# Fitting an antibody to a helical face of a Rap1a protein

How can antibody loops grip a surface that mixes acidic side chains with exposed tyrosines and aliphatic patches? Carboxylates need hydrogen-bond donors or positive charge to replace their water, while neighbouring nonpolar surfaces need close cover. This is the problem posed by a mostly helical site on a Rap1a immunity protein domain-containing protein from Hyphomicrobiales.

Target: MTRARKLKISSILAGSLVFAIDSTAFADQQFDADKVMKEMDEVQRYTYLAGVIEGLAVARYMKDGKQSAGMNCIYDWFYDDKSTVDTIYAAFRKYGTYPPGSVVDVLAKQKCGE

Starting antibody Fv: VH: QVQLTESGPGLVAPSQSLSITCTVSGFGGFLHQAHWVRQPPGKGLEWLVVIYNILLPEYNSALKSRLSISKDNSKSQVFLKMNSLQTDDTAMYYCARLSSKNYWGQGTTLTVSS VL: DIELTQSPATLSVTPGDSVSLSCRASQSIGNSLHWYQQKSHESPRLLIKYASQRVSGIPSRFSGSGSGTDFTLSINSVETEDFGMYFCQQNLQATYTFGGGTKLEIK

All structures and shifts in binding here are computed, not measured. Numbering runs sequentially along each chain. Antibody residues are marked heavy-chain or light-chain, and unmarked residues belong to the target. Each step modifies the best design so far, the incumbent, and is compared with it.

## The heavy-chain loops along the helices

Step 1. Heavy-chain His32, in CDR-H1, rests against Tyr75 and Tyr79. What does H32G do?

Result: The modelled interaction gets weaker. Glycine makes no lasting contact, which suggests that the two tyrosines need a side chain to cover them.

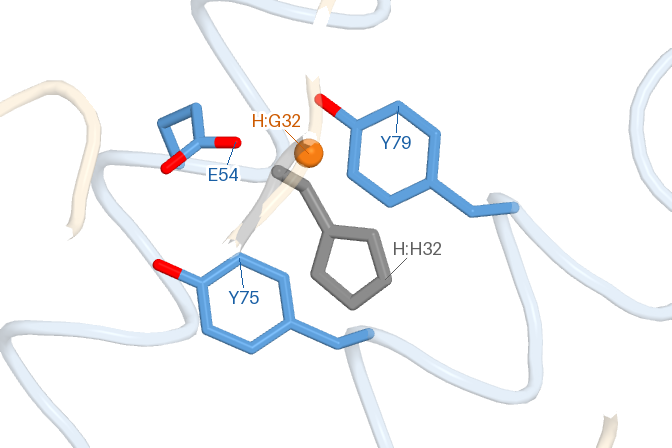
Heavy-chain H32G near Glu54, Tyr75 and Tyr79, with the old side chain gray, the new one orange and target residues blue. These views use one predicted model apiece and draw its polar contacts as dashes; only those that persist from model to model count as bonds in the text.

Step 2. Heavy-chain Gly29 has no stable contact, heavy-chain His32 covers the tyrosines, and light-chain Asn91 grazes Ser68, Ala69 and Asn72. What follows from heavy-chain G29H and H32P with light-chain N91S?

Result: The modelled interface improves, and all three changes enter the incumbent. Heavy-chain His29 hydrogen-bonds to Tyr46 and lies against it and Tyr79, while heavy-chain Pro32 keeps both tyrosine contacts. The backbone of light-chain Ser91 bonds to Ser68. Heavy-chain Phe27 also reaches Tyr79, and heavy-chain Arg97 adds a salt bridge to Asp76. Broader tyrosine cover may help, but no single change can be credited.

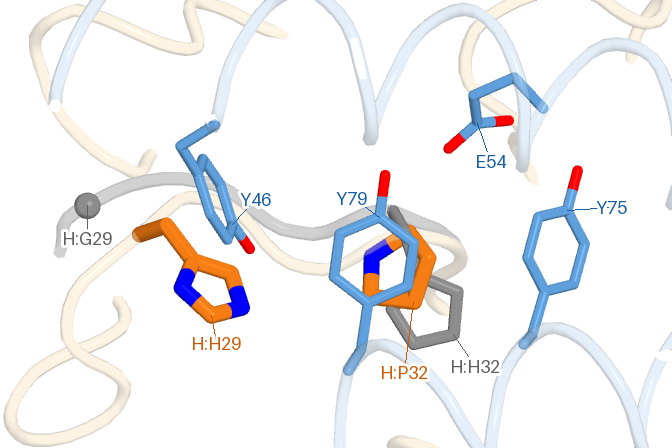
Heavy-chain H32P and G29H with Tyr46, Glu54, Tyr75 and Tyr79.

Step 3. Heavy-chain Phe30 brushes Tyr79, and heavy-chain Leu55, in CDR-H2, sits on Val58 and Tyr61. How do F30A and L55Y fare together?

Result: The pair is predicted to be severely damaging. Neither new residue holds a contact. A rigid tyrosine ring may not fit where leucine does, though the loss of phenylalanine could contribute.

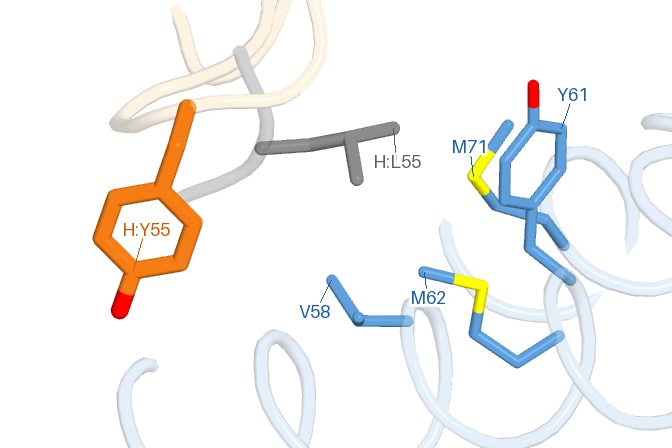
Heavy-chain L55Y with Val58, Tyr61, Met62 and Met71.

Step 4. Heavy-chain Pro32 meets Tyr75 and Tyr79, heavy-chain Ile54 meets Glu54 and Val58, and heavy-chain Leu55 meets Val58 and Tyr61. What about P32V, I54S and L55G?

Result: The modelled interface deteriorates sharply. No reliable pose emerges, so new contacts cannot be read. Stripping both nonpolar side chains from Val58 is a plausible cause.

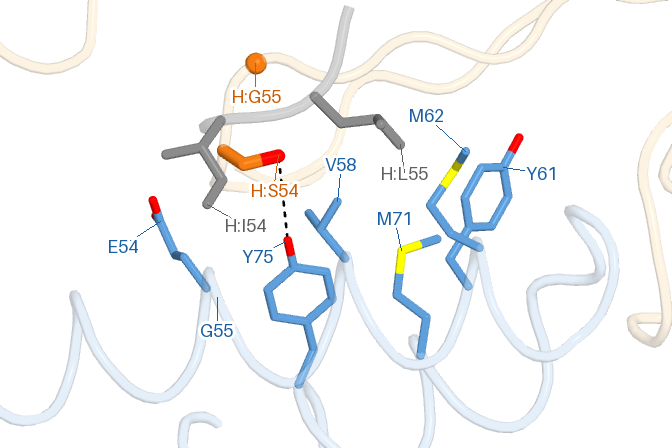
Heavy-chain I54S and L55G with target residues including Glu54, Val58, Tyr61 and Met71.

Step 5. Heavy-chain Phe27 leans on Tyr79, and heavy-chain Glu58 hydrogen-bonds to Tyr61. What is the effect of F27M with E58W?

Result: The modelled interaction weakens. Tryptophan spreads over Tyr61, Ser68 and Met71, but methionine loses Tyr79. Polar links reshuffle, with heavy-chain Gln33 releasing Asn72 and heavy-chain Arg97 releasing Asp76 as others form. The added packing apparently does not repay the losses.

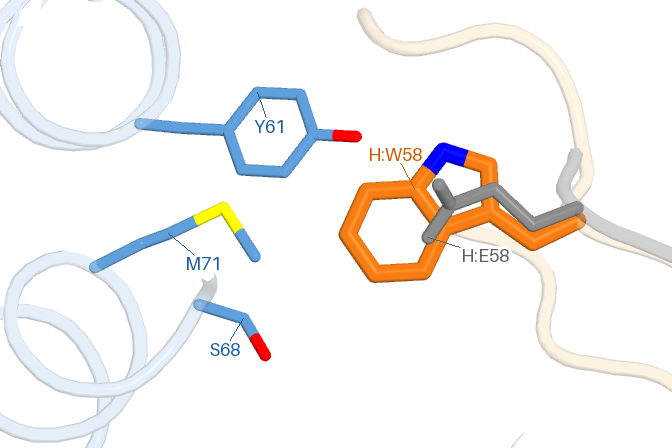
Heavy-chain E58W with Tyr61, Ser68 and Met71.

Step 6. Heavy-chain Leu55 covers Val58 and Tyr61, while in CDR-H3 heavy-chain Ser99 and Lys101 both hydrogen-bond to Asp80. What happens with L55G, S99G and K101F?

Result: The modelled interaction gets much weaker, and the antibody shifts position. Heavy-chain Gly55 and Phe101 hold nothing, and heavy-chain Gly99 only skims Asn72 and Asp76. Heavy-chain Asn102 picks up Asp80, but heavy-chain Arg97 loses both salt bridges. Two separate footholds are probably disturbed at once.

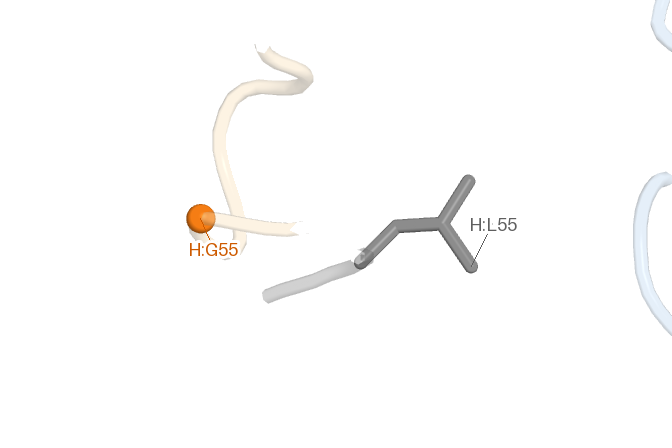
Heavy-chain L55G, with the old binder laid onto the new pose and no target residue near enough to draw.

Step 7. Heavy-chain Leu55 lies on Val58 and Tyr61, heavy-chain Ser99 bonds to Asp80, and light-chain Tyr50 just reaches Ala69. How does the site respond to heavy-chain L55E and S99T with light-chain Y50Q?

Result: The combination is predicted to be highly damaging, and the pose is too uncertain to interpret. Placing a carboxylate on a nonpolar patch of an already acidic face is a likely cost.

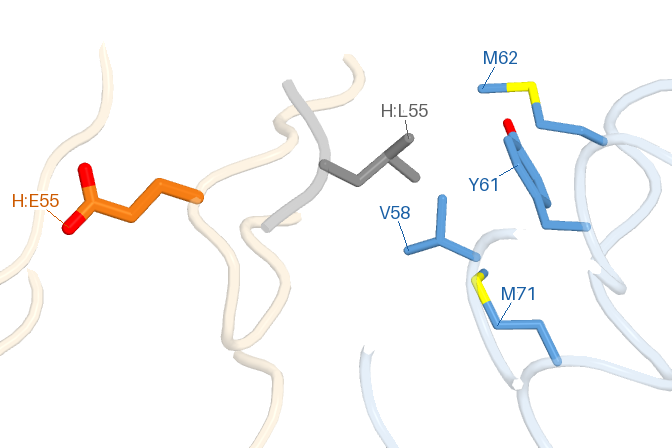
Heavy-chain L55E, laid onto the earlier design's pose, with Val58, Tyr61, Met62 and Met71.

Step 8. Heavy-chain Phe30 grazes Tyr79, and heavy-chain Asn53 touches and hydrogen-bonds to Glu54. What comes of F30I and N53Q?

Result: The modelled interface deteriorates. Isoleucine only brushes Ala50 and Tyr79, and heavy-chain Phe27 slips off Tyr79. Glutamine stays against Glu54 without the hydrogen bond, perhaps because its extra methylene misplaces the amide.

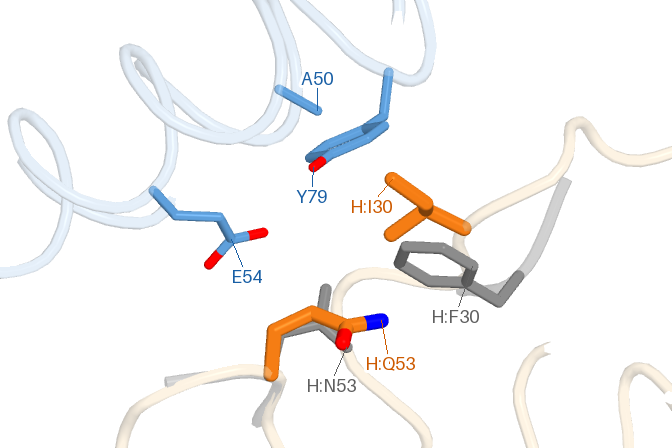
Heavy-chain N53Q and F30I with Ala50, Glu54 and Tyr79.

## CDR-L3 and the surface around Tyr61 and Ser68

Step 9. Light-chain Ala94 has no persistent contact with the target. What does A94F do?

Result: The modelled interaction gets stronger, and this variant becomes the incumbent. The ring settles against Tyr61 and Ser68, probably covering surface that alanine cannot reach. Polar links shift too: light-chain Tyr50 gains a hydrogen bond to Asp76, for example, while heavy-chain Arg97 loses its bridge there.

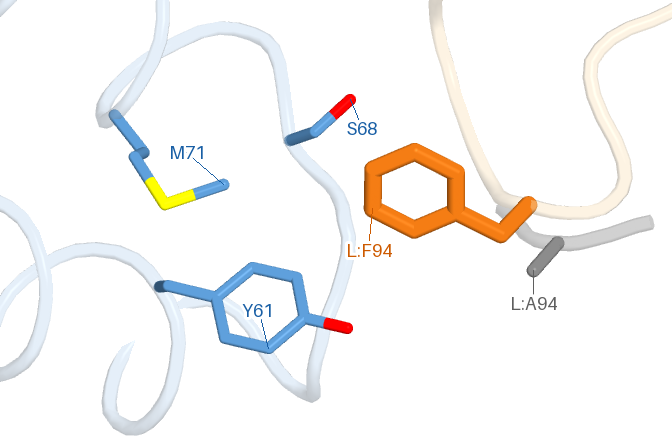
Light-chain A94F with Tyr61, Ser68 and Met71.

Step 10. Heavy-chain Leu55 now touches Val58, Tyr61 and Met71, and heavy-chain Ser99 bonds to Asp80. How do two amides, L55Q and S99N, fare?

Result: The modelled interface deteriorates greatly. Glutamine leaves the patch, and asparagine trades the Asp80 bond for glancing contact with Asn72 and Asp76. Two backbone bonds from CDR-H3 to Asp80 also vanish. Either lost nonpolar cover or a poorer fit at the aspartate could be responsible.

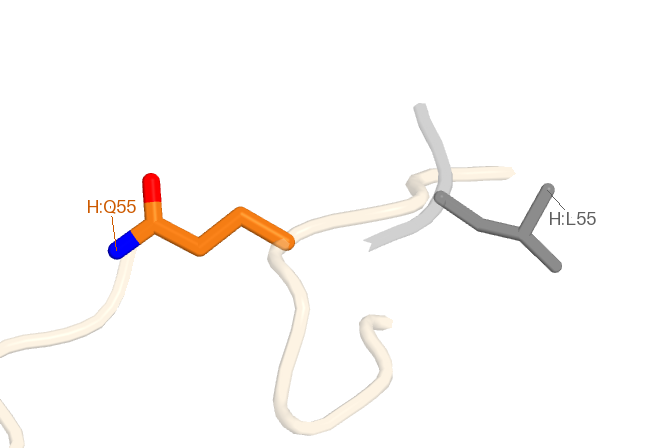
Heavy-chain L55Q, with the old binder laid onto the new pose and no target residue within drawing range.

Step 11. Light-chain Tyr96 hydrogen-bonds to Ser68 and Asn72. What is the effect of Y96L?

Result: This single change is predicted to be very damaging. Leucine keeps no contact, and hydrogen bonds elsewhere to Tyr61, Asp76 and Asp80 disappear. The tyrosine's reach and hydroxyl seem to steady the wider interface.

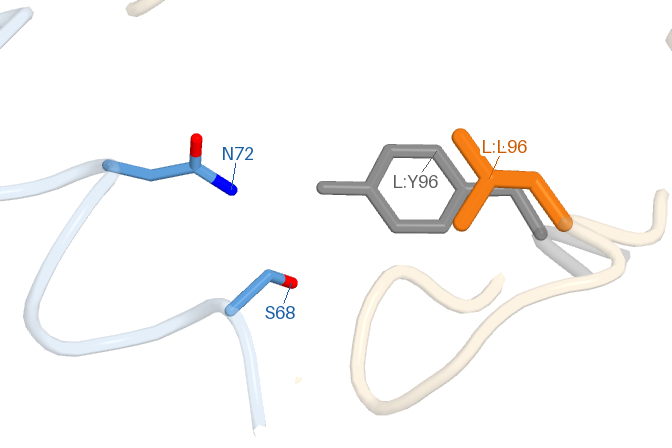
Light-chain Y96L with Ser68 and Asn72.

Step 12. Heavy-chain Gln33 rests on Tyr75, heavy-chain Asn53 bonds to Glu54, and light-chain Gln93 skims Lys66, Gln67 and Ser68. What about heavy-chain Q33M and N53G with light-chain Q93F?

Result: The modelled interaction becomes far weaker. Methionine merely grazes Asn72, glycine bonds to Glu54 through its backbone, and phenylalanine still only skims the same three residues. Despite some new packing elsewhere, heavy-chain Pro32, Ile54 and Leu55 lose Tyr75, Val58 and Tyr61 respectively, suggesting that the heavy-chain loops sit less well.

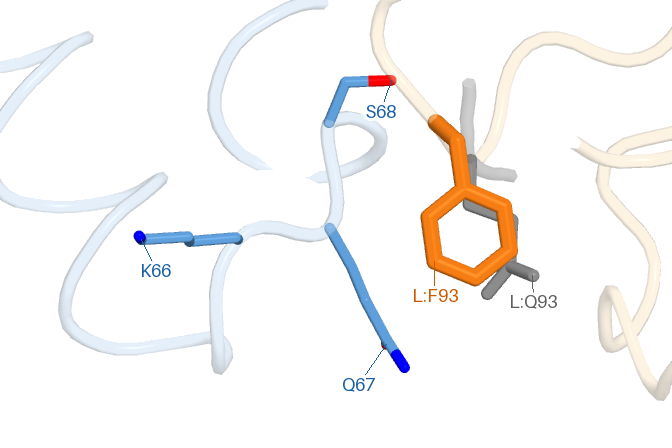
Light-chain Q93F with Lys66, Gln67 and Ser68.

Step 13. Heavy-chain Lys101 engages Asp80, light-chain Phe94 covers Tyr61 and Ser68, and light-chain Tyr96 bonds to Ser68 and Asn72. What follows from heavy-chain K101Y with light-chain F94Y and Y96K?

Result: The modelled interface deteriorates. Heavy-chain Tyr101 holds nothing, and both new light-chain residues make only faint contact. Light-chain Lys49 forms a salt bridge with Asp80, but apparently cannot replace the links that heavy-chain Arg97, Ser99 and Ser100 lose there.

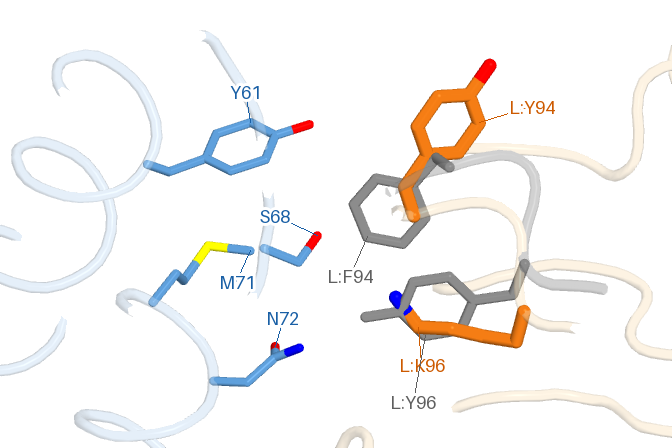
Light-chain F94Y and Y96K with Tyr61, Ser68, Met71 and Asn72.

## The carboxylates and their surroundings

Step 14. Heavy-chain Ile54 touches Glu54 and Val58, heavy-chain Ser100 bonds to Asp76 and Asp80, and light-chain Ser32 brushes Ala69. How do heavy-chain I54L and S100T fare with light-chain S32N?

Result: These conservative changes are predicted to be damaging. Leucine keeps Glu54 but loses Val58, threonine keeps Asp76 but loses Asp80, and asparagine still only brushes Ala69. Side-chain shape may matter here even when the chemistry is preserved.

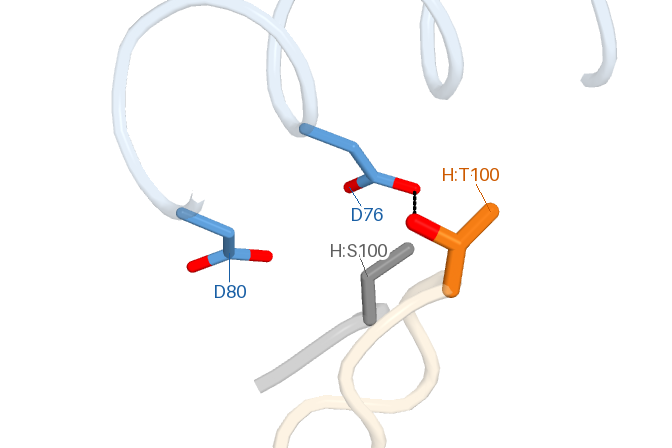
Heavy-chain S100T with Asp76 and Asp80.

Step 15. Heavy-chain Gln33 lies against Tyr75, and heavy-chain Asn53 bonds to Glu54. What do Q33G and N53G do?

Result: The modelled interaction weakens. The first glycine has no lasting contact, and the second only grazes Glu54 and Tyr75. Some hydrogen bonds to the aspartates also go, although heavy-chain Arg97 regains Asp76. Bare backbone seems a poor substitute for these amides.

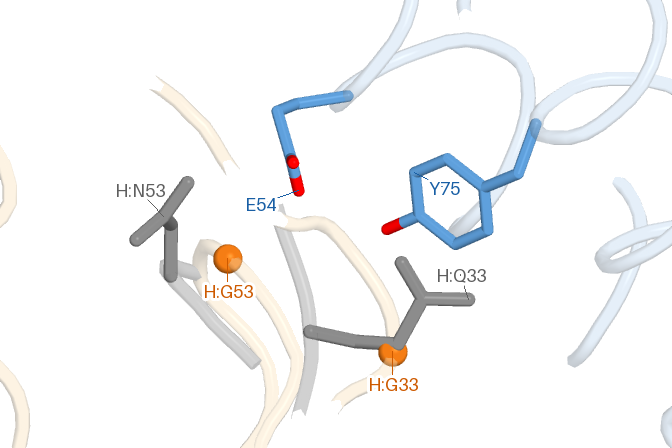
Heavy-chain N53G and Q33G with Glu54 and Tyr75.

Step 16. Heavy-chain Asn53 bonds to Glu54, heavy-chain Leu55 covers Val58, Tyr61 and Met71, and heavy-chain Ser99 bonds to Asp80. What happens with N53G, L55G and S99G?

Result: The modelled interface deteriorates badly. Heavy-chain Gly53 finds a backbone bond to Tyr75, but heavy-chain Gly55 holds nothing and heavy-chain Gly99 only skims the aspartates. Lost side-chain contacts, and possibly floppier loops, would explain this.

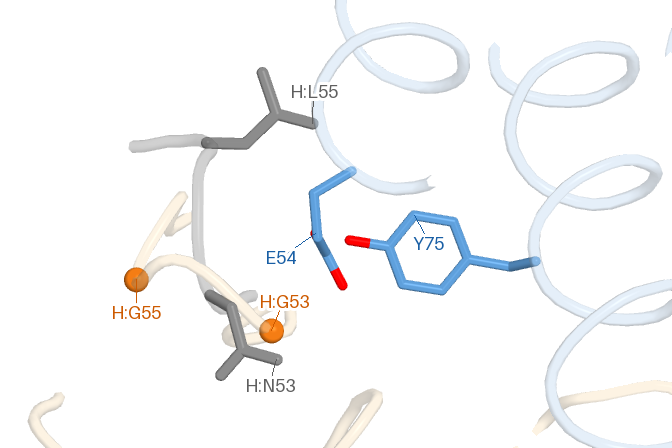
Heavy-chain L55G and N53G near Glu54 and Tyr75, with the old binder laid onto the new pose.

Step 17. Heavy-chain Tyr52 rests on Met71 and Tyr75, and light-chain Gln93 skims Lys66, Gln67 and Ser68. What comes of heavy-chain Y52F with light-chain Q93F?

Result: The pair is predicted to be advantageous and joins the incumbent. Heavy-chain Phe52 keeps only Met71, while light-chain Phe93 now lies against the loop residues Lys66 and Gln67. Heavy-chain Gln33 regains Asn72 and heavy-chain Arg97 regains Asp76, though one hydrogen bond to Tyr61 and two to Asp80 lapse. The loop packing may help, but Q93F also features in the setback of step 12, so its value may depend on its partners.

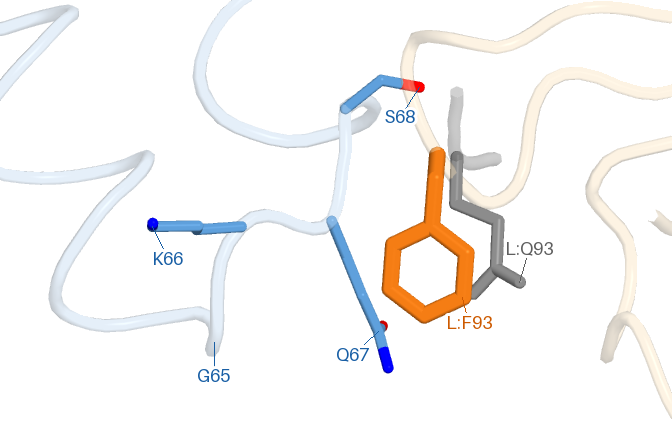
Light-chain Q93F with Gly65, Lys66, Gln67 and Ser68.

## The assembled interface

The best design combines heavy-chain G29H, H32P and Y52F with light-chain N91S, Q93F and A94F. Its modelled interaction is far stronger than that of the starting antibody, and its pose is predicted with confidence, although heavy-chain His29 no longer shows a steady contact.

Final design: VH: QVQLTESGPGLVAPSQSLSITCTVSGFGHFLPQAHWVRQPPGKGLEWLVVIFNILLPEYNSALKSRLSISKDNSKSQVFLKMNSLQTDDTAMYYCARLSSKNYWGQGTTLTVSS VL: DIELTQSPATLSVTPGDSVSLSCRASQSIGNSLHWYQQKSHESPRLLIKYASQRVSGIPSRFSGSGSGTDFTLSINSVETEDFGMYFCQQSLFFTYTFGGGTKLEIK

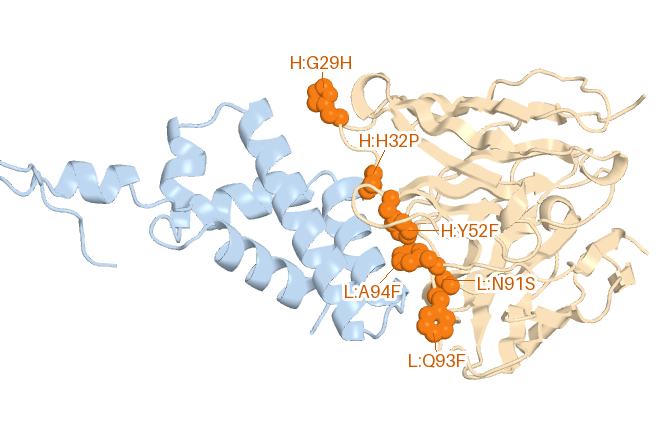
The final complex, with the target pale blue, the binder pale orange and side chains that differ from the start as orange spheres.

## What this target wants

The predictions favor branched nonpolar side chains, heavy-chain Ile54 and Leu55, over the patch around Val58. Every variant lacking that leucine fares far worse, though each carries other changes too. They also favor ring-shaped cover for Tyr75 and Tyr79, supplied by heavy-chain Pro32 and Phe27.

The clearest evidence comes from single changes in CDR-L3, where the predictions favor light-chain Phe94 against Tyr61 and Ser68, and light-chain Tyr96 hydrogen-bonding to Asn72 or Ser68. Phenylalanines at heavy-chain 52 and light-chain 93 are supported only as a pair.

At the carboxylates, the favored designs keep short donors and positive charge: heavy-chain Asn53 at Glu54, and heavy-chain Arg97, Ser99, Ser100 and Lys101 around Asp76 and Asp80. The predictions argue against glycine at contact positions, polar or aromatic replacements for heavy-chain Leu55, and aromatic replacements for heavy-chain Lys101. Even a similar side chain may lose a contact that depends on exact length or branching.